# Substitutions in a helical minibinder against allophanate hydrolase

The binder covered a mixed surface on bacterial allophanate hydrolase, where a helix bearing tyrosine, valine and leucine lay beside strands and loops rich in small residues and prolines. The patch offered nonpolar surface for packing, with hydroxyl and backbone groups for hydrogen bonding.

Target sequence: MTAAQIPLAVVGAHLTGQPLNGQLQELHARLVRTCTTAPIYRLYALSGGSIPKPGLIRQGAGELGYAIELEVWEMSPAGFGLFVAQIPSPLGIGTLILEDGTAVKGFLCEPFALVSALDISHLGGWRAYVASLKPP

Starting binder, 65 residues: SKEEAKIAGMTPAERAVYFHHQATWYLLEAMKASGGKRKKYRKAYRDFRRREREAHREVRREAAQ

Structure prediction before any mutation:
């Protein structure tokens, strides 16, 4: 019998092709879905840190939001615990609403980190932002 | 230089965005590099981060006037 798997939505450095995707591979996580959030989020390119990463923020009623590209990866409960324990501030795990209305655990960002962050929501996702960058 | 002239023509808000993009690019490239190239790119990253913070302070100073 297959052990229960926990789905987790990623929006940045853990996406396929991004620097930390290997952490998911090491946990034997499996990609099960590529989609967007519901159009109630904003995505910011955070400043600082050792790895470029975004912060996702749920918008309140009446606030402008966007659908943001994400991937859902499934992992064992033990893998989920180890993965979550290593998530650094200002990121954390909360409940995301996907484009089809389903709810999934995923990366969110604490608002204090937005002071020097760049709103990149209009690009629709982290990979689009990274692809838009040009060498100096 | 062309780069310096471009930056000189920007507002503080535009400079903050420009420096943010440059810092992000250099950090991503440093992660792909090794040896001297990695050290060079990490140094560029730190420089653009410093300039980004200064641009943000200038935005705040102008908003307070």
């Amino acid at each position: 019998m297959t052990a229960a798997q926990i789905p987790l939505a990623v929006v940045g450095a853990h996406l396929t092709g991004q620097p930390l995707n290997g952490q998911l591979q090491e946990l034997h996580a499996r990609l099960v879905r590529t989609c967007t959030t519901a159009p109630i989020y904003r995505l910011y390119a955070l400043s600082g840190g050792s790895i470029p990463k975004p912060g996702l923020i749920r918008q309140g009623a009446g606030e402008l939001g966007y659908a943001i590209e994400l991937e859902v990866w499934e992992m064992s409960p033990a893998g989920f615990g180890l993965f979550v324990a290593q998530i650094p501030s200002p990121l954390g795990i909360g409940t995301l609403i996907l484009e089809d209305g389903t709810a999934v655990k995923g990366f969110l960002c604490e608002p204090f980190a937005l002071v020097s962050a760049l709103d990149i929501s209009h690009l629709g996702g982290w990979r689009a932002y990274v692809a838009s960058l040009k060498p100096p | 230089s062309k780069e310096e002239a471009k930056i000189a023509g920007m507002t503080p808000a535009e400079r903050a965005v420009y420096f943010h993009h440059q810092a992000t690019w250099y950090l991503l490239e440093a992660m792909k590099a090794s040896g001297g190239k990695r050290k060079k790119y990490r140094k560029a990253y730190r420089d653009f981060r410093r300039r980004e913070r200064e641009a943000h302070r200038e935005v705040r100073r102008e908003a307070a006037q």

All structures and binding effects described here were computed, and none is an experimental observation. The starting binder laid its second helix across the patch, while its third helix reached target Ser47, Gly49 and Ser116. Each candidate carried substitutions in the binder and was compared with the template, the best design up to that point.

## Val17Arg

In the model, Val17Arg moved binding downward from the template. Valine and arginine at this second-helix position both rested against target Leu118, so the contacts did not explain the loss. A compact hydrocarbon may simply suit a leucine neighbour better than a long, charged chain.

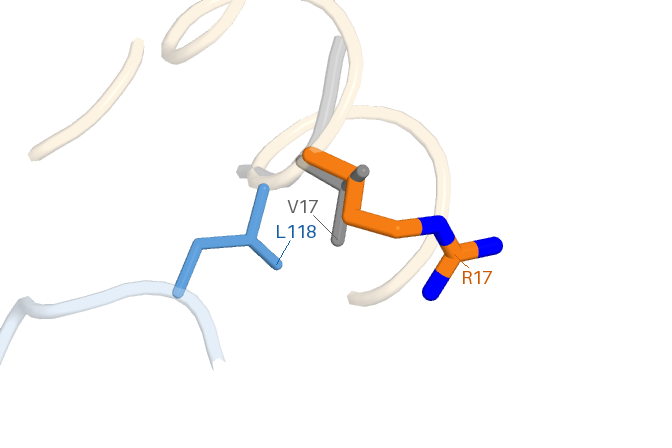
Val17Arg beside target Leu118, with the old side chain in gray, the new one in orange and the target in blue. Each close-up shows one of several predicted models, with close polar atoms joined by dashes; the discussion ignores those that don't recur across predictions.

## Tyr26Gln, Leu28Glu, Tyr45Ile and His56Tyr

Tyr26Gln, Leu28Glu, Tyr45Ile and His56Tyr together lowered predicted affinity sharply. In the template, binder Tyr26 met target Pro136, binder Leu28 lay against target Pro52 and Val130, binder Tyr45 hydrogen-bonded to the target Gly49 backbone, and binder His56 touched target Ser116. The candidate could not be placed reliably. A carboxylate in the leucine's nonpolar site was a plausible cause, though it was not tested alone.

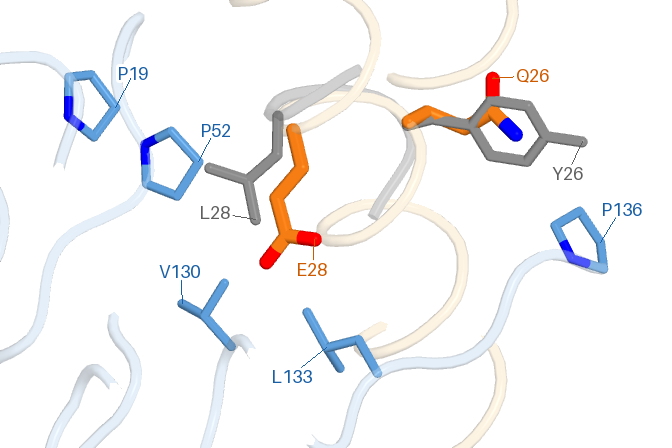
Leu28Glu and Tyr26Gln, laid onto the template's pose, with target Pro52, Val130 and Pro136.

## His20Arg, Thr24Leu, Trp25Gly and Arg49Thr

The predicted effect of His20Arg, Thr24Leu, Trp25Gly and Arg49Thr on binding was strongly negative. No convincing complex remained. Binder His20 and Arg49 had both met target Ser47, binder Thr24 had touched target Pro52 and Leu133, and binder Trp25 had covered the target from Leu133 to Pro136. Glycine removes that cover and tends to loosen a helix, but any of the substitutions could have contributed.

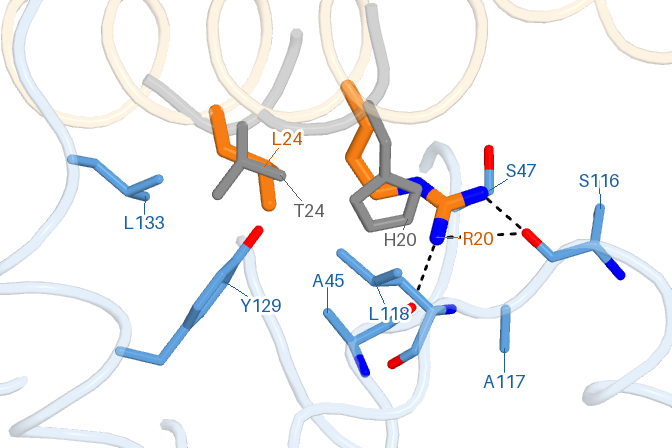
His20Arg and Thr24Leu with target Ala45, Ser47, Leu118 and Leu133.

## His20Phe

Modelled binding moved upward with His20Phe, and this candidate became the template. The histidine, on the second helix, had hydrogen-bonded to target Ser47 and the Ala45 backbone. Phenylalanine gave up those bonds but kept the packing against target Ala45, Ser47 and Leu118, suggesting that a nonpolar ring, cheaper to strip of water, was worth more here.

Binder Thr24 also gained contact with target Tyr129. On the third helix, binder Tyr45 and Glu52 lost their hydrogen bonds, and binder His56 left target Ser116.

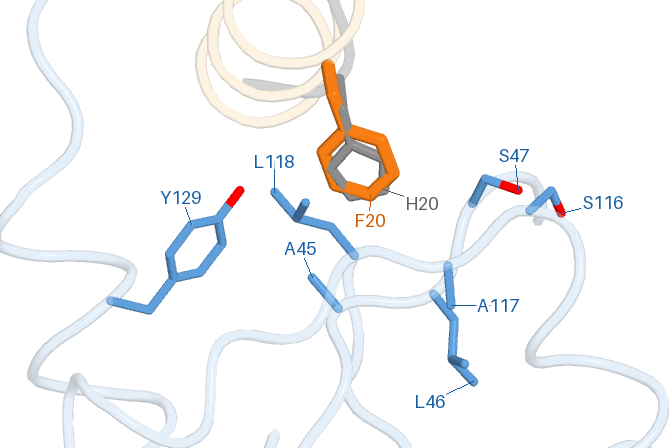
His20Phe among target Ala45, Ser47, Leu118 and Tyr129.

## Trp25Arg and Arg49Ala

With Trp25Arg and Arg49Ala, computed affinity fell far below that of the new template, and the binding mode became uncertain. Binder Arg49 had only grazed target Ser47 and Gly48, whereas binder Trp25 had spread over target Leu133 through Pro136. Losing the broad indole was therefore the likelier cause, although the pair was not separated.

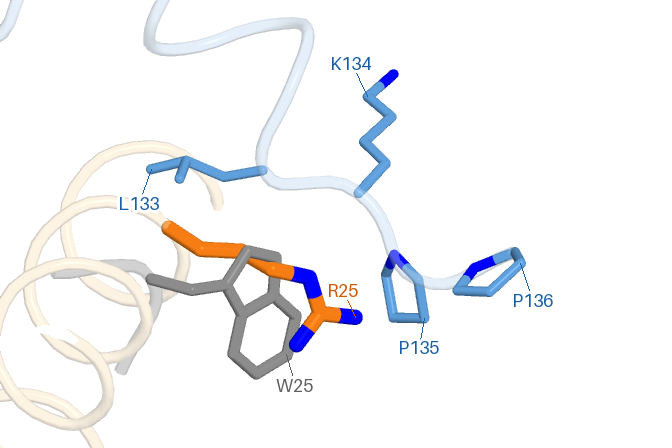
Trp25Arg beside target Leu133, Lys134, Pro135 and Pro136.

## Tyr45Gln and Ala55Leu

The effect of Tyr45Gln and Ala55Leu on predicted binding was about neutral, and the template stayed. Binder Tyr45 had only brushed target Gly48 and Gly49, and neither its replacement nor either residue at binder position 55 held a lasting contact. Binder Leu27 picked up target Ser50. These third-helix positions apparently contributed little.

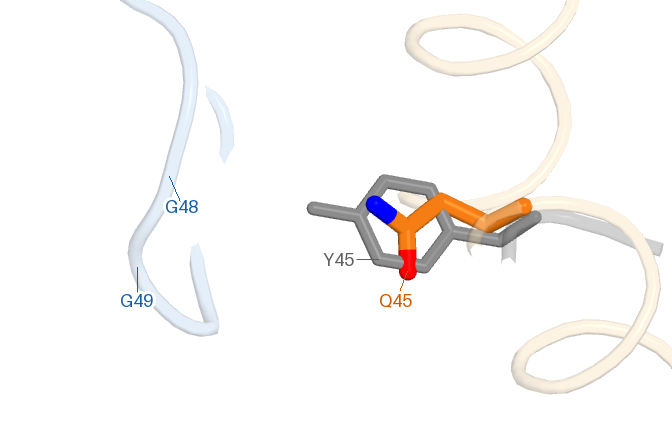
Tyr45Gln near target Gly48 and Gly49.

## His21Trp, Tyr26Val, Leu27Tyr and Tyr45His

Per the model, binding dropped steeply after His21Trp, Tyr26Val, Leu27Tyr and Tyr45His. Binder His21 had hydrogen-bonded to target Tyr129 and leaned on target Leu133, binder Tyr26 had met target Pro136, and binder Leu27 had fitted against target Ile51 and Pro52. Larger rings at binder positions 21 and 27 may have crowded the interface, but there was no dependable pose in which to check.

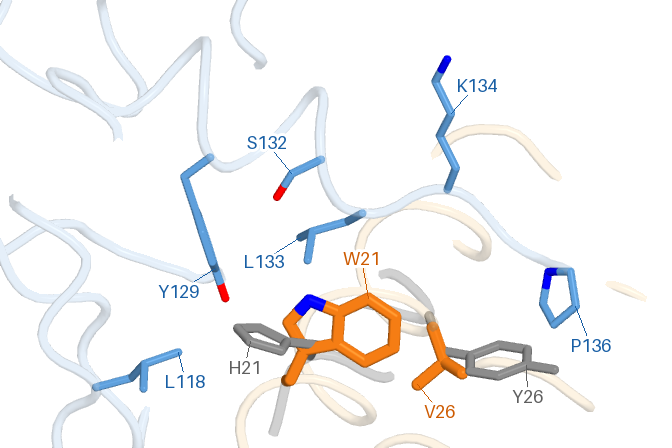
His21Trp and Tyr26Val with target Tyr129, Leu133 and Pro136.

## Val17Leu and Phe20Leu

Val17Leu and Phe20Leu greatly lowered the expected affinity and left the binder without a trustworthy placement. Both original side chains had lain against target Leu118, with the phenylalanine also covering target Ala45 and Ser47. Since both replacements were hydrophobic, shape seemed to matter in this corner too.

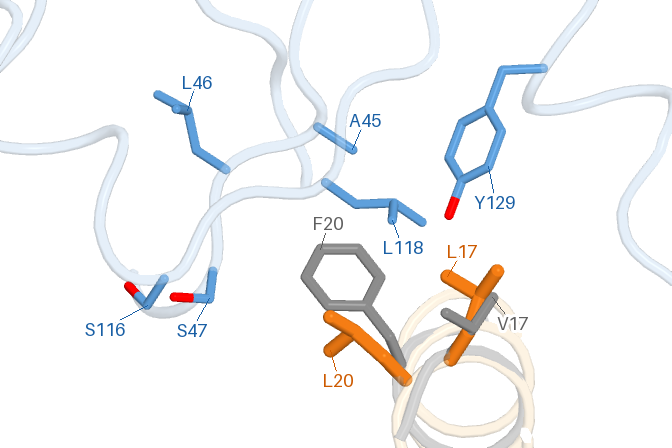
Phe20Leu and Val17Leu, laid onto the template's pose, with target Ala45, Ser47 and Leu118.

## Phe20Pro and Gln22Glu

Phe20Pro with Gln22Glu had a strongly negative effect on modelled binding. No well-defined complex emerged. Binder Gln22 had merely skimmed target Lys134 through Pro136, so suspicion fell on the proline, which removed the ring from target Ala45, Ser47 and Leu118 and lacks the backbone NH that a helix needs.

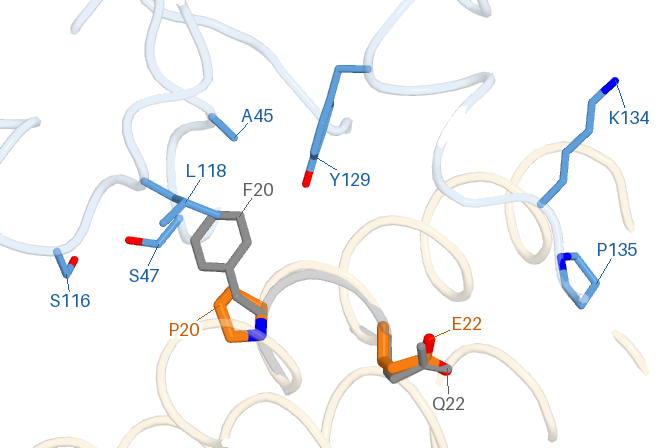
Phe20Pro and Gln22Glu with target Ala45, Ser47, Leu118 and Lys134.

## His21Asn and His56Lys

Predicted binding moved upward after His21Asn and His56Lys, and both joined Phe20 in the template. The smaller asparagine preserved the hydrogen bond to target Tyr129 and the packing against target Leu133. On the third helix, lysine just reached target Ser116, where histidine had held no stable contact.

Binder Phe20 gained target Ala117 and binder Arg49 hydrogen-bonded to target Ser47, while binder Tyr26 left target Pro136. The binder may have seated better, but neither substitution could be credited alone.

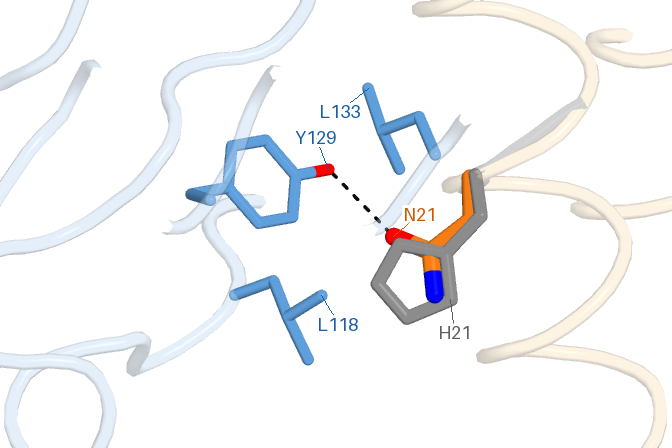
His21Asn with target Leu118, Tyr129 and Leu133.

## Phe20Asn, Trp25Val, Met31Lys and Lys56Asn

Phe20Asn, Trp25Val, Met31Lys and Lys56Asn cut computed affinity severely, leaving no credible pose. The set removed the ring lying on target Ala45 and Leu118, shrank the cover over target Leu133 and Pro135, and put a charge where binder Met31 had met target Pro19 and Ile51. The combined loss of nonpolar packing probably accounted for the fall.

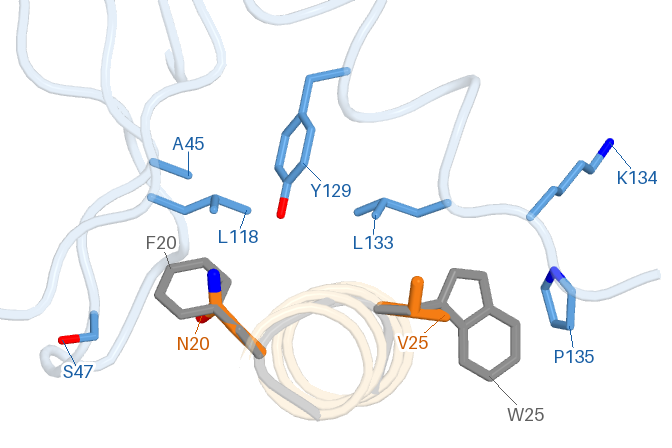
Phe20Asn and Trp25Val, laid onto the template's pose, with target Ala45, Leu118, Leu133 and Pro135.

## Phe20Leu

The predicted effect of Phe20Leu alone on binding was strongly negative. Phenylalanine had spanned target Ala45, Ser47, Ala117 and Leu118, and with leucine the binder could no longer be positioned with confidence. This candidate isolated the position, and suggested that a flat ring covered these residues in a way that a shorter, branched chain could not.

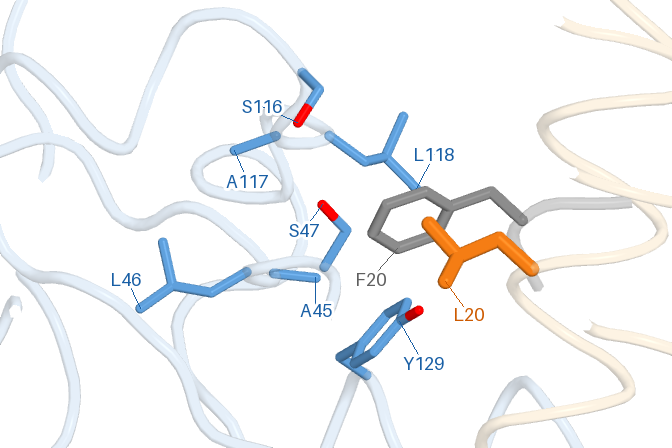
Phe20Leu among target Ala45, Ser47, Ala117 and Leu118.

## Asn21Glu, Leu28Tyr, Tyr45His and Glu52Asp

In the model, Asn21Glu, Leu28Tyr, Tyr45His and Glu52Asp moved binding downward. Binder Glu21 kept the hydrogen bond to target Tyr129, and binder positions 45 and 52 stayed marginal. Binder Tyr28 left target Pro52, retained target Val130, reached target Pro19 and hydrogen-bonded to target Gln18 and Trp126. Further along the helix, however, binder Val17 and Phe20 both lost target Leu118, and the ring also lost target Ala117. The new bonds apparently did not repay that packing.

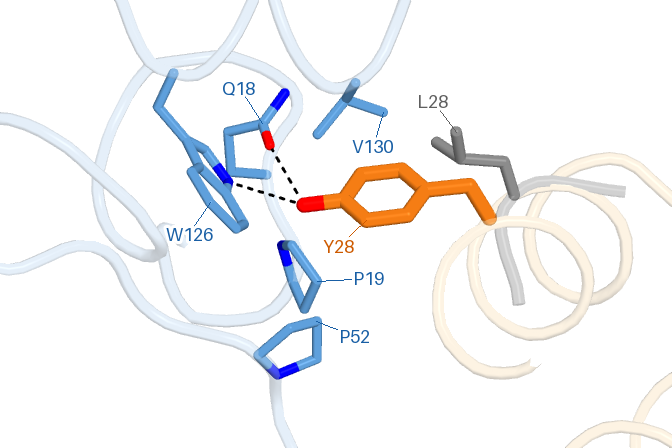
Leu28Tyr, with the template laid onto the new pose, beside target Gln18, Pro19, Pro52, Trp126 and Val130.

## Phe20Leu, Tyr26Glu, Leu27Phe and Arg38Pro

Expected affinity was much lower with Phe20Leu, Tyr26Glu, Leu27Phe and Arg38Pro, and the complex was poorly defined. Binder Leu27 had touched target Pro52, while binder Tyr26 and Arg38 had no persistent target partner. Phe20Leu had already been enough for such a loss, and a proline in the third helix may have added strain.

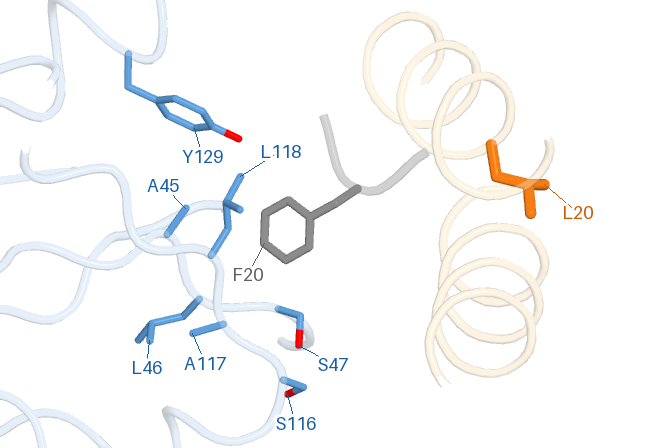
Phe20Leu, laid onto the template's pose, with target Ala45, Ser47, Ala117 and Leu118.

## Ala5Glu, Phe20Leu, Leu27Phe and Arg49Met

The computed effect of Ala5Glu, Phe20Leu, Leu27Phe and Arg49Met on binding was negative. Binder Leu20 only grazed the site that the ring had covered, binder Met49 lost arginine's hydrogen bond to target Ser47, and position 5 on the binder's first helix stayed out of the interface. Binder Phe27 extended from target Pro52 onto Pro19 and Ile51, and binder Trp25 and Tyr26 gained target Pro136. That packing may have softened the cost of Phe20Leu, though Leu27Phe had brought no such relief in the preceding candidate.

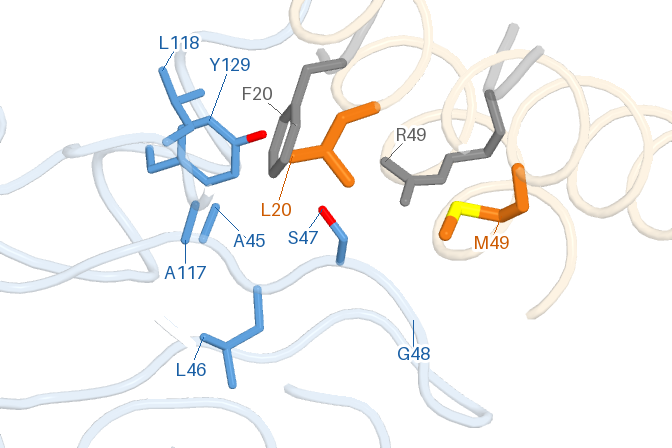
Phe20Leu and Arg49Met with target Ala45, Ser47, Gly48 and Leu118.

## Gln22Lys, Gly36Ala, Lys40Tyr and Tyr45Gln

Modelled binding moved upward with Gln22Lys, Gly36Ala, Lys40Tyr and Tyr45Gln, and all four entered the template. None of the new side chains held the target steadily, and of the old ones only binder Tyr45 had brushed it, at target Gly48 and Gly49. Binder Leu27 gained target Ser50, while binder Arg49 lost its packing against target Ser47. These contacts did not explain the gain. Alanine in place of glycine may have steadied the third helix, but it was not tested separately.

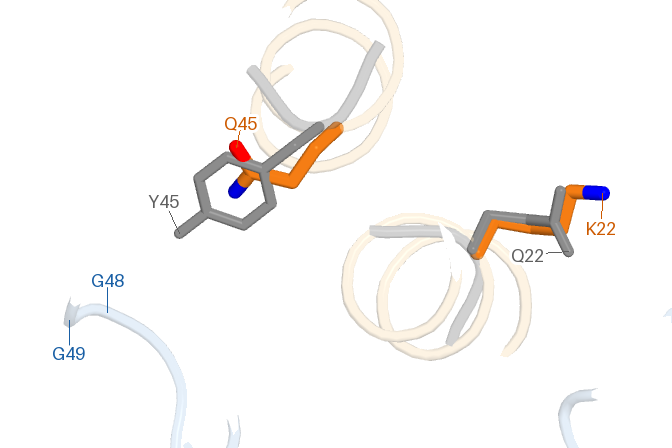
Gln22Lys and Tyr45Gln with target Gly48 and Gly49.

## Thr24Ile, Leu27Val, Arg49Ala and Lys56Glu

Thr24Ile, Leu27Val, Arg49Ala and Lys56Glu lowered predicted affinity by a wide margin, and the binder shifted. Binder Ile24 added target Trp126, Tyr129 and Val130 to threonine's partners, and binder Val27 moved from target Ser50 and Pro52 to Pro19. Binder position 49 remained peripheral, while binder Glu56 met target Ser47 in place of lysine's hydrogen bond to the target Ser116 backbone. Binder Phe20 exchanged target Ser47, Ala117 and Leu118 for target Pro52 and Trp126, a displacement that probably outweighed the added packing.

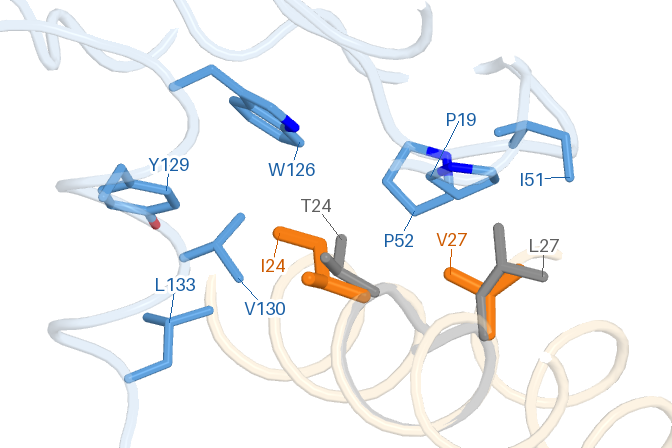
Thr24Ile and Leu27Val, with the template laid onto the new pose, beside target Pro19, Pro52, Trp126 and Leu133.

## The resulting design and what the predictions favored

The best design carried His20Phe, His21Asn, Gln22Lys, Gly36Ala, Lys40Tyr, Tyr45Gln and His56Lys. It was predicted to bind far better than the starting binder, with a confidently modelled interface.

Final sequence: SKEEAKIAGMTPAERAVYFFNKATWYLLEAMKASGAKRKYYRKAQRDFRRREREAKREVRREAAQ

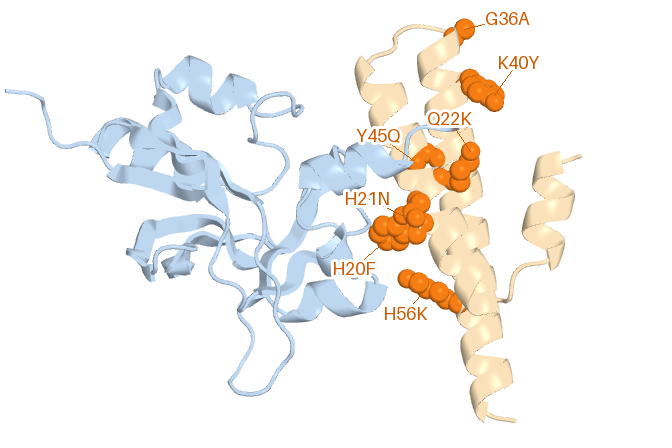
The whole final complex, with the target in pale blue, the binder in pale orange and side chains that differ from the start as orange spheres.

The predictions favored an interface carried by the binder's second helix. The clearest preference was for a nonpolar aromatic ring at binder position 20, over target Ala45, Ser47, Ala117 and Leu118, with a compact hydrophobic residue at binder position 17 beside it. A small hydrogen-bonding side chain at binder position 21 suited target Tyr129, although that evidence came from combined substitutions.

With the same caveat, the predictions favored keeping the binder's small Thr24 against target Pro52 and Leu133, its broad Trp25 over target Leu133 and Pro135, and its nonpolar Leu27, Leu28 and Met31 across target Pro19, Ser50, Ile51, Pro52 and Val130. The third helix tolerated more change, with binder Lys56 supplying a hydrogen bond to the target Ser116 backbone.

They disfavored leucine at binder position 20, arginine at 17, and combinations that removed binder Trp25, charged binder positions 28 or 31, or put proline into a helix. New contacts elsewhere did not improve predicted binding when binder Phe20 also lost its hold on target Ala117 and Leu118.